Variants of a nanobody against PurS

The target was the phosphoribosylformylglycinamidine synthase subunit PurS from Synechococcales: MPRYQARVLVHLRPSVLDPAGEAARAAASRLGVEGVERLRIGKAVELEVEASDEAEARRNLELLSDRLLANPVIENWTLELTQS

The starting binder was a 126-residue nanobody: EVQLVESGGGVVQPGGSLRLSCAASGFTSDDLRSYWYRQAAGIERELIASISIDGITEYVDSVKGRFTISRDNSENTMYLQMNSLRAEDTGLYYCARRYVQYIPGPPSRSISELYWGQGTLVTVSS

Modelled complex:
């Protein structure tokens, strides 16, 4: 079966407060890095899957992202997929 | 064009029942999960129920046994049957559904975004 490499980026929805991101933004200014206006922290999940074709891999990984990897109340996800 | 339209809200006495509907159009993915949220005054929106395309349901404890989520894939409509309503169930009820934009590659990308309806008001009062 073909193998696929995937990266799922899970991030807070824009309207959701991100205290860790705000803390990091403030720390950037103390390090002398100015001009950082919007800093948002998320998760990257990297995985490999076997599937008969890319459409099957994409469907399964979208399901995994939506049901397991992201909290639907506060998070969105982006899936990147390529054949190994 | 992506649209979600809620209906079925109204005024009901404690112990009563209401059935909410959510009509969806413009969505292109068959594996989306659909959601009901509610928002009482001064409180953040709360997820209360969800249903997958395969019919797998989940509920928060406060509504379990009283509310039933269902879907009709042929009409692209989701429902929330609310029984044994209480004053604390008063609020604005939203449906939501995941929209996914596909961009071919390599690498291909799927970009998700949660879409909301306008809300329908449920008031439980004597």
């Amino acid at each position: 079966m073909p193998r696929y490499q995937a990266r799922v980026l899970v991030h807070l929805r824009p309207s959701v407060l991100d205290p860790a991101g705000e803390a990091a933004r403030a720390a950037a200014s103390r390090l002398g890095v100015e001009g950082v206006e919007r800093l948002r922290i998320g998760k990257a999940v990297e995985l490999e899957v076997e599937a008969s074709d890319e459409a099957e891999a994409r469907r399964n990984l979208e399901l995994l992202s939506d049901r397991l990897l992201a909290n639907p109340v506060i998070e969105n996800w982006t899936l990147e997929l390529t054949q190994s | 064009e992506v649209q979600l339209v809620e209906s079925g809200g109204g005024v009901v006495q404690p112990g009563g029942s209401l059935r909410l509907s959510c009509a969806a159009s413009g969505f292109t993915s068959d594996d989306l999960r659909s959601y009901w949220y509610r928002q009482a005054a001064g409180i953040e929106r709360e997820l209360i129920a969800s249903i997958s395309i395969d019919g797998i349901t989940e509920y928060v404890d406060s509504v379990k046994g009283r509310f039933t989520i269902s879907r009709d894939n042929s009409e692209n409509t989701m429902y929330l049957q609310m029984n044994s309503l209480r004053a604390e169930d008063t609020g604005l009820y939203y449906c939501a559904r995941r929209y996914v934009q596909y961009i071919p590659g390599p690498p291909s990308r799927s970009i998700s975004e949660l879409y909301w309806g306008q809300g329908t008001l449920v008031t439980v009062s004597s």

The site combined a strand of the target, running from N76 to T82, with the preceding loop residues P72 and V73 and a charged helical surface bearing E54, R58, E62, D66 and R67. The nanobody's CDR3 lay along that strand, its S108, S110 and S112 pairing backbone to backbone with target L81, L79 and W77. Its framework residues Y37 and L47 covered target V73. Numbering is sequential along each chain and follows no antibody scheme. All structures and binding outcomes here were computed, not measured.

Each round mutated the best design so far, the baseline. In round 1, S52Q+S108F lowered predicted affinity relative to the starting design. S52 in CDR2 had hydrogen-bonded to target R67, while S108 had bonded to target E54 and the backbone of L81. The variant could not be placed with confidence. Phenylalanine is bulky and has no hydroxyl to offer E54, but the longer glutamine could also have been responsible.

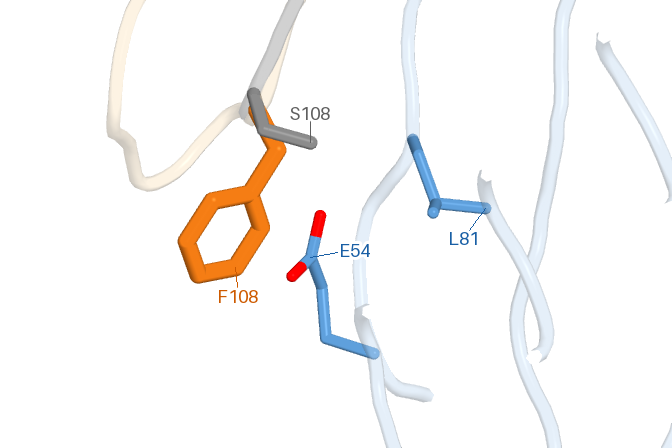
S108F beside target E54 and L81, with the old side chain gray, the new one orange and target residues blue. Only one of the repeated predictions is pictured each time, with dashes for its possible hydrogen bonds; the text follows the consensus of the predictions, so the two can differ.

Next to the baseline, the Y102E+S110H variant was predicted to bind far worse. In CDR3, Y102 had rested against target R58, and S110 had fitted against target E62 and L79, hydrogen-bonding to the glutamate. No reliable pose emerged. An acid near R58 looks reasonable on paper, but it gave up an aromatic surface, and histidine may have been too large for the serine's space.

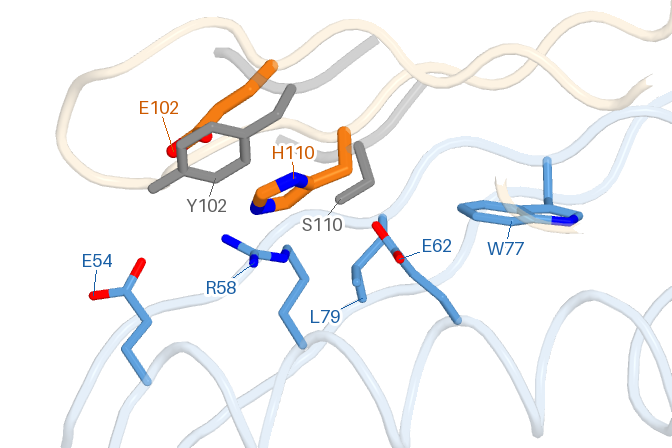
Y102E+S110H with target E54, R58, E62, W77 and L79.

V100L+I111T, in round 3, was likely detrimental to binding. V100 had packed against target W77, while I111, also in CDR3, had only grazed W77 and T78. The new arrangement was uncertain. Leucine may have fitted the tryptophan less neatly than the shorter valine, though its effect could not be separated from the threonine's.

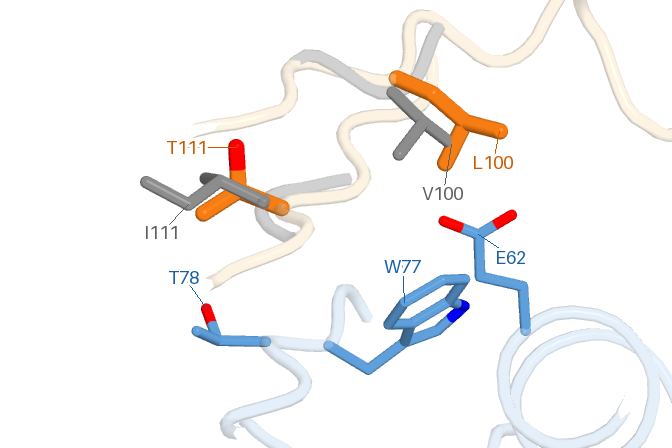
V100L+I111T near target E62, W77 and T78.

In round 4, R98K alone reduced predicted affinity. This CDR3 arginine had formed a salt bridge with target D66 and hydrogen bonds to N76 and the backbone of E75, and the lysine variant gave no dependable pose. Since the charge was preserved, the position probably needed the reach of arginine or its ability to donate hydrogen bonds in several directions.

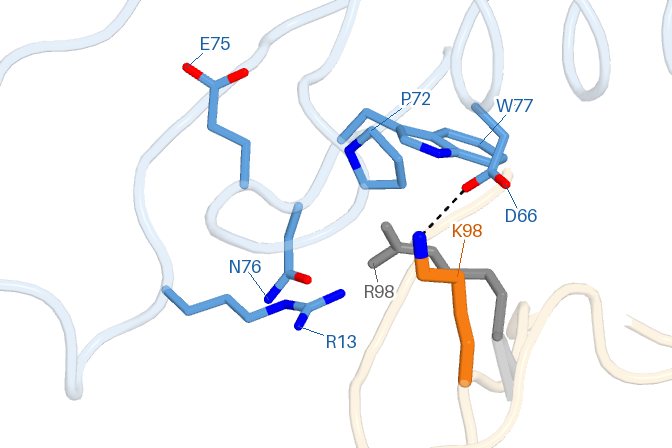
R98K among target D66, P72, E75 and N76.

The E113Y+L114S variant of round 5 was predicted to bind better and became the baseline. CDR3 position 113 merely brushed target N76 as either residue. L114 had leaned on target R13, whereas serine hydrogen-bonded to N76, a plausible source of the gain. Around it, framework R45 and W116 settled onto target V73, and binder R98 exchanged its hydrogen bonds to E75 and N76 for packing against P72.

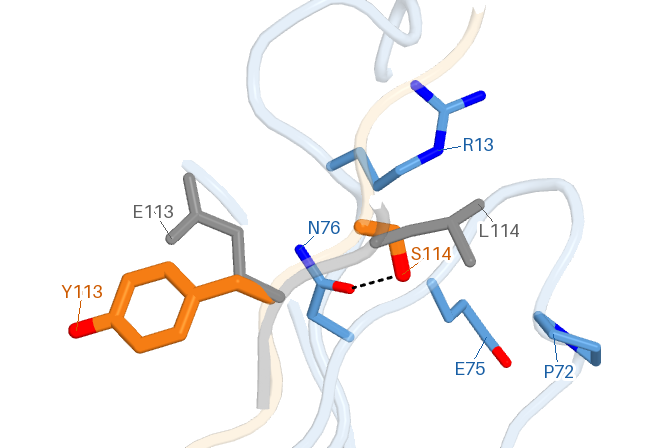
E113Y+L114S with target R13, P72, E75 and N76.

S112Q+Y113S was likely beneficial for binding and was carried forward too. Glutamine kept the serine's backbone pairing and packing with target W77, and added hydrogen bonds to N76 and W77 as well as packing against N76. Binder position 113 remained marginal. Fuller coverage of the target strand may have helped, but neither mutation was tested alone on this baseline.

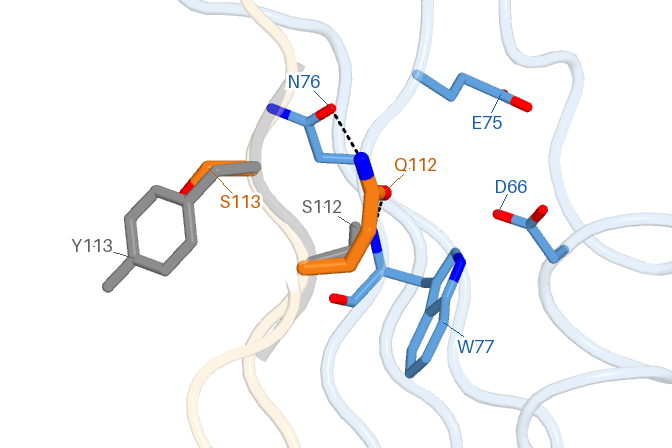
S112Q+Y113S beside target D66, N76 and W77.

In round 7, Q112V lowered predicted affinity. Valine still packed against target N76 and W77 and kept the backbone pairing, but lost glutamine's other hydrogen bonds. Elsewhere, binder Y35 gained a hydrogen bond to target D66, and binder R98 one to the E75 backbone. R33 in CDR1 also came close to target R67, as it had in the starting design. In this setting, the lost bonds and the like charges may together have outweighed the gains.

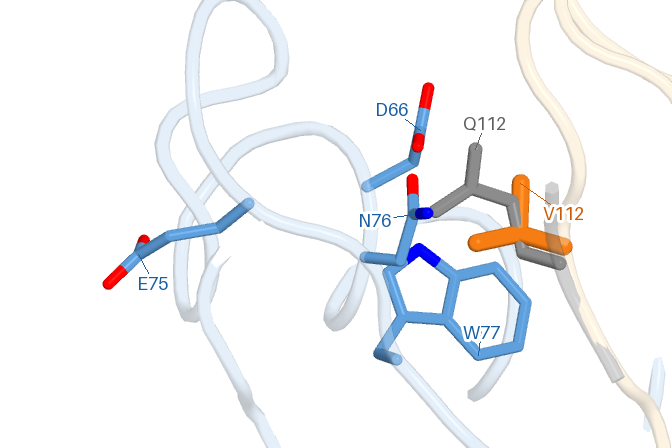
Q112V with target D66, E75, N76 and W77.

The S113E variant of round 8 was expected to bind about as well as the baseline, so serine stayed. Both residues made only glancing contact with target N76, which probably explained why an added charge mattered so little.

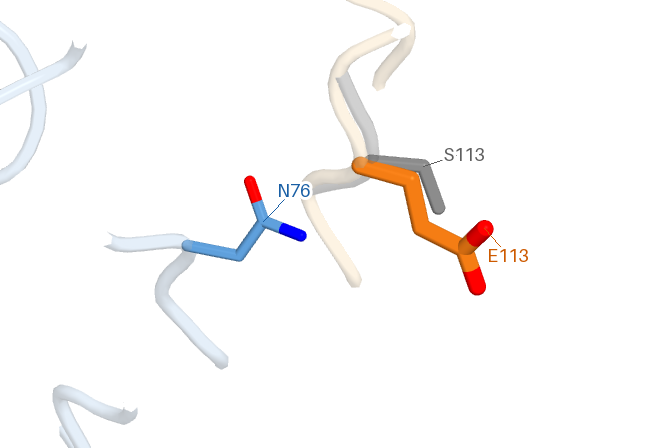
S113E next to target N76.

R98K+Q112S, in round 9, was predicted to be strongly detrimental to binding. R98 had held the salt bridge to target D66 and lain against P72, while Q112 had engaged target N76 and W77. The modelled complex was too uncertain to read new contacts from. The result agreed with the earlier cost of lysine alone, and shortening residue 112 may have compounded it.

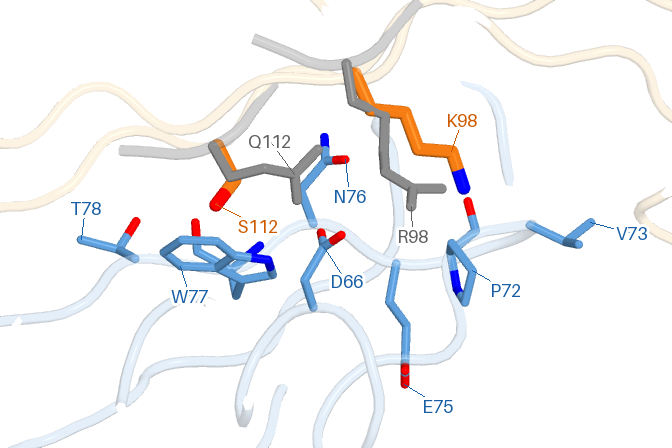
R98K+Q112S laid onto the earlier design's pose, with target D66, P72, N76 and W77.

In round 10, D31L+R33G raised predicted affinity, and both mutations entered the baseline. Neither CDR1 position had a steady contact with the target before or after. Binder R98 gained packing against target D66 and binder S110 lost some against W77, which hardly explained the result. Removing an arginine that could stray toward target R67 may have helped, as might a change in the shape of the loop.

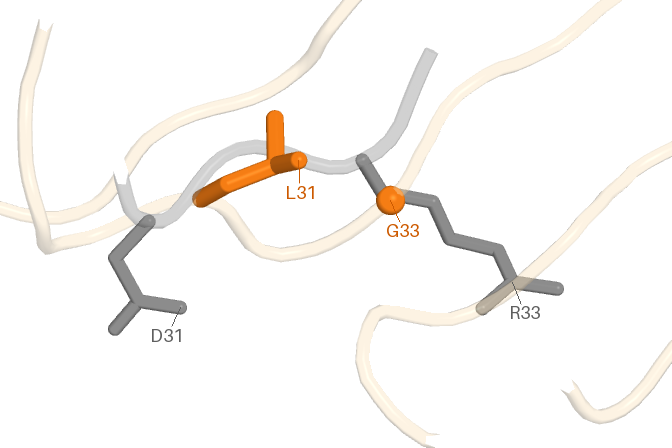
D31L+R33G, with no target residue near enough to be drawn.

Next to this baseline, the Q112V+S114L variant was predicted to bind far worse. Both positions lost their hydrogen bonds to target N76, and leucine returned to target R13. The surroundings also slipped back toward their starting arrangement: binder R45 left target V73, binder L47 took it up, and R98 regained its bonds to target E75 and N76. That suggested residue 114 influenced how the framework sat on the target loop.

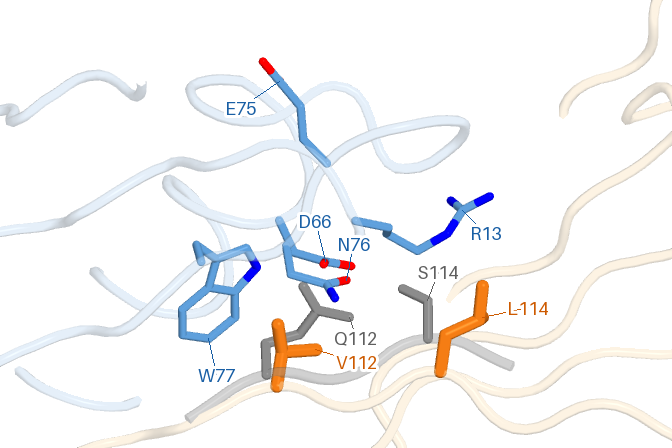
Q112V+S114L near target R13, N76 and W77.

S113T+S114H, in round 12, was likely very detrimental to binding. Threonine made no steady contact, and histidine skimmed target R13, P72 and N76 without replacing the serine's hydrogen bond. Binder L47 again replaced R45 on target V73, and binder R98 lost its packing against D66. Given the tolerance seen at 113, the larger residue at 114 was the more probable cause.

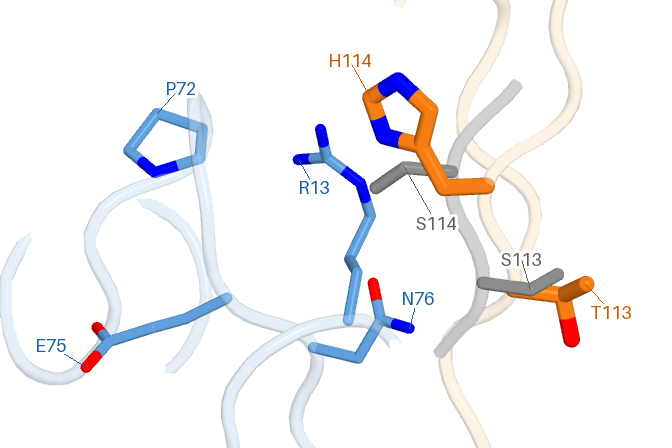
S113T+S114H with target R13, P72, E75 and N76.

In round 13, R98I+S110T sharply lowered predicted affinity, and the variant had no trustworthy pose. Isoleucine could not reproduce the arginine's salt bridge to target D66. Threonine kept a hydroxyl, but brought an extra methyl group to where S110 had nestled against target E62 and L79. Losing the arginine was the obvious suspect, although crowding could have contributed.

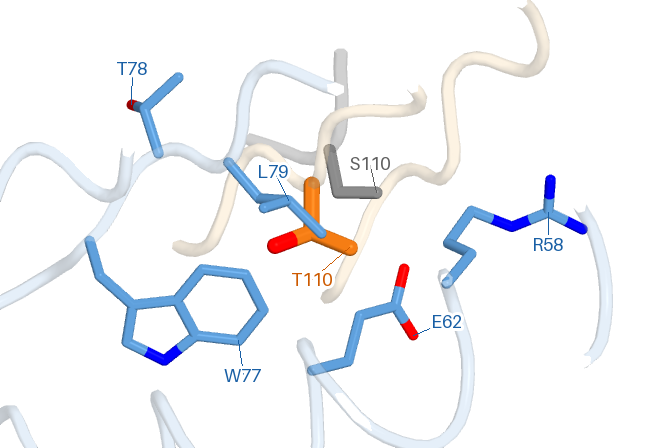
S110T laid onto the earlier design's pose, with target R58, E62, W77 and L79.

The Q112S+S113Q variant of round 14 was predicted to bind about as well as the baseline and was not kept. Serine preserved the pairing and packing with target W77 but gave up N76, and Q113 made no steady contact. Binder S114 lost its bond to N76 too. In possible compensation, binder L32 and Y35 engaged target D66, and binder S50 hydrogen-bonded to R67. Glutamine's extra bonds thus seemed dispensable here.

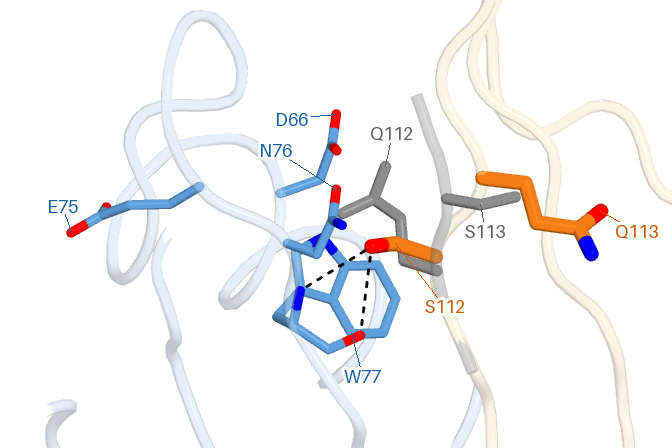
Q112S+S113Q beside target D66, E75, N76 and W77.

Q112V alone, in round 15, was likely beneficial for binding and became the baseline. Valine packed against target N76 and W77 and kept the backbone pairing, a role that suits a beta-branched residue. Binder L32 and Y35 gained contacts with target D66, and binder V100 with E62. The framework's R45 and W116 drew away from target R13, relieving a like-charge approach, and S114 lost its bond to target N76.

The same mutation had done worse in round 7, and the only sequence difference was D31L+R33G. Perhaps the shift that came with valine paid off only once binder R33 could no longer meet target R67. The comparison also pinned the loss in round 11 on S114L, and suggested that serine's small size mattered more there than its hydrogen bond.

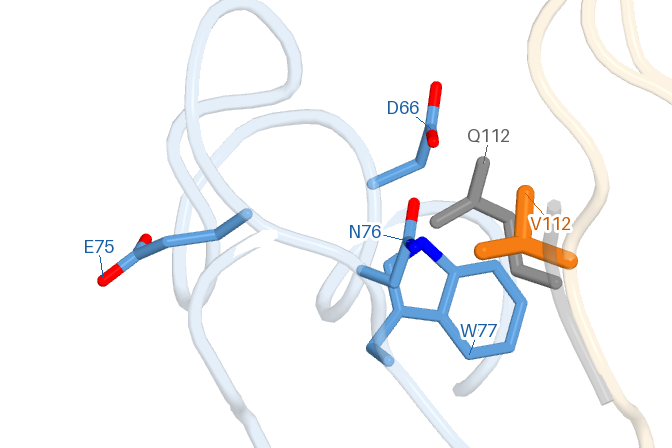
Q112V among target D66, E75, N76 and W77.

In round 16, V112F greatly reduced predicted affinity. Phenylalanine retained the pairing and packing with target W77 but no longer lay against N76. Binder L32 and Y35 lost target D66, and Y37 lost target V73, despite new contacts from binder S114 to N76 and W116 to R13. The ring was probably too large for the neighbouring surfaces to stay seated.

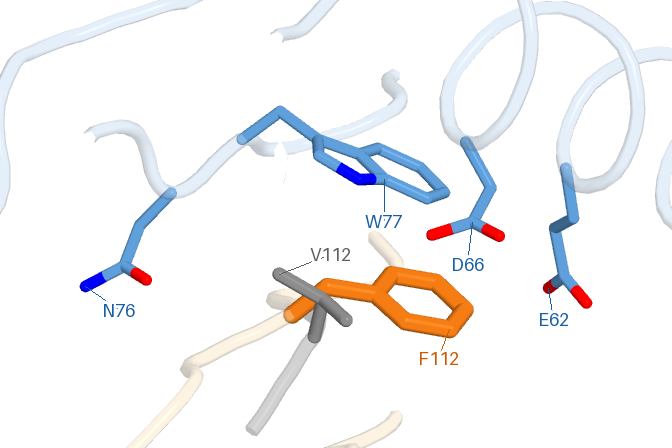
V112F with target E62, D66, N76 and W77.

Next to the baseline, the V112S variant was predicted to bind worse, so valine stayed. Serine kept the contacts with target W77 and added a hydrogen bond to its backbone, but lost the packing against N76. Compact packing appeared to be worth more here than the extra polar bond.

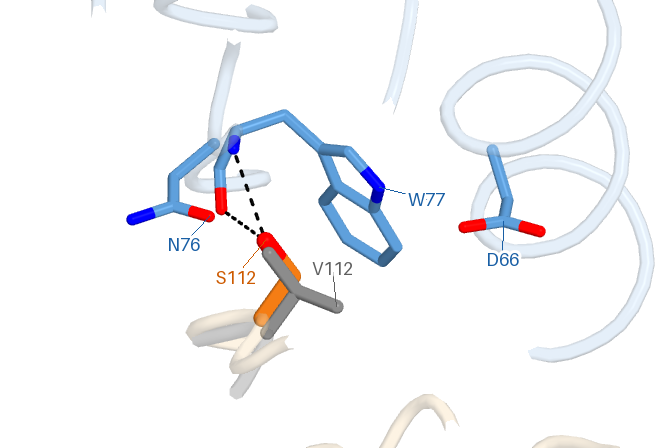
V112S beside target D66, N76 and W77.

The best design overall was that of round 15, which carried D31L+R33G+S112V+E113S+L114S relative to the start. It had a confidently modelled interface and was predicted to bind far better than the starting nanobody.

Its sequence was: EVQLVESGGGVVQPGGSLRLSCAASGFTSDLLGSYWYRQAAGIERELIASISIDGITEYVDSVKGRFTISRDNSENTMYLQMNSLRAEDTGLYYCARRYVQYIPGPPSRSIVSSYWGQGTLVTVSS

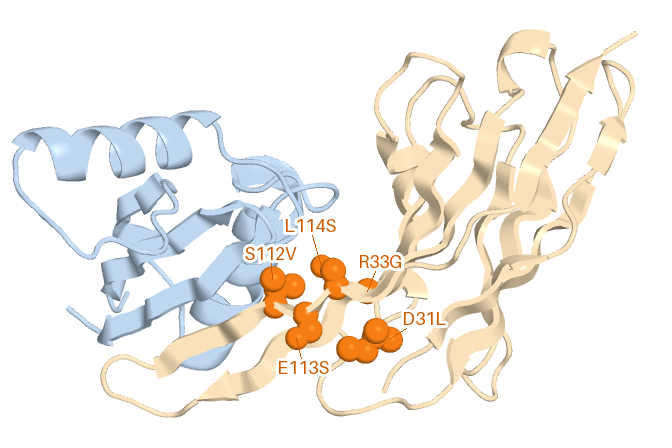
The whole final complex, with the target pale blue, the binder pale orange and side chains that differ from the start as orange spheres.

Taken together, the predictions favored a binder whose CDR3 paired with the target strand through positions 108, 110 and 112. The best design kept serines at 108 and 110 to bond with target E54 and E62, V100 against target W77 and Y102 against target R58, although these four were only ever mutated in pairs. The evidence was firmer for arginine at 98, facing target D66, and for a small residue at 114, which accompanied framework R45 and W116 joining Y37 on target V73. At 112, valine was preferred once CDR1 carried L31 and G33, with binder L32 and Y35 then closing on target D66. Position 113 asked for little. The predictions argued against lysine at 98, an aromatic ring at 112 and larger side chains at 114, and more tentatively against bulk at 108 or 110 and a positive charge near target R67.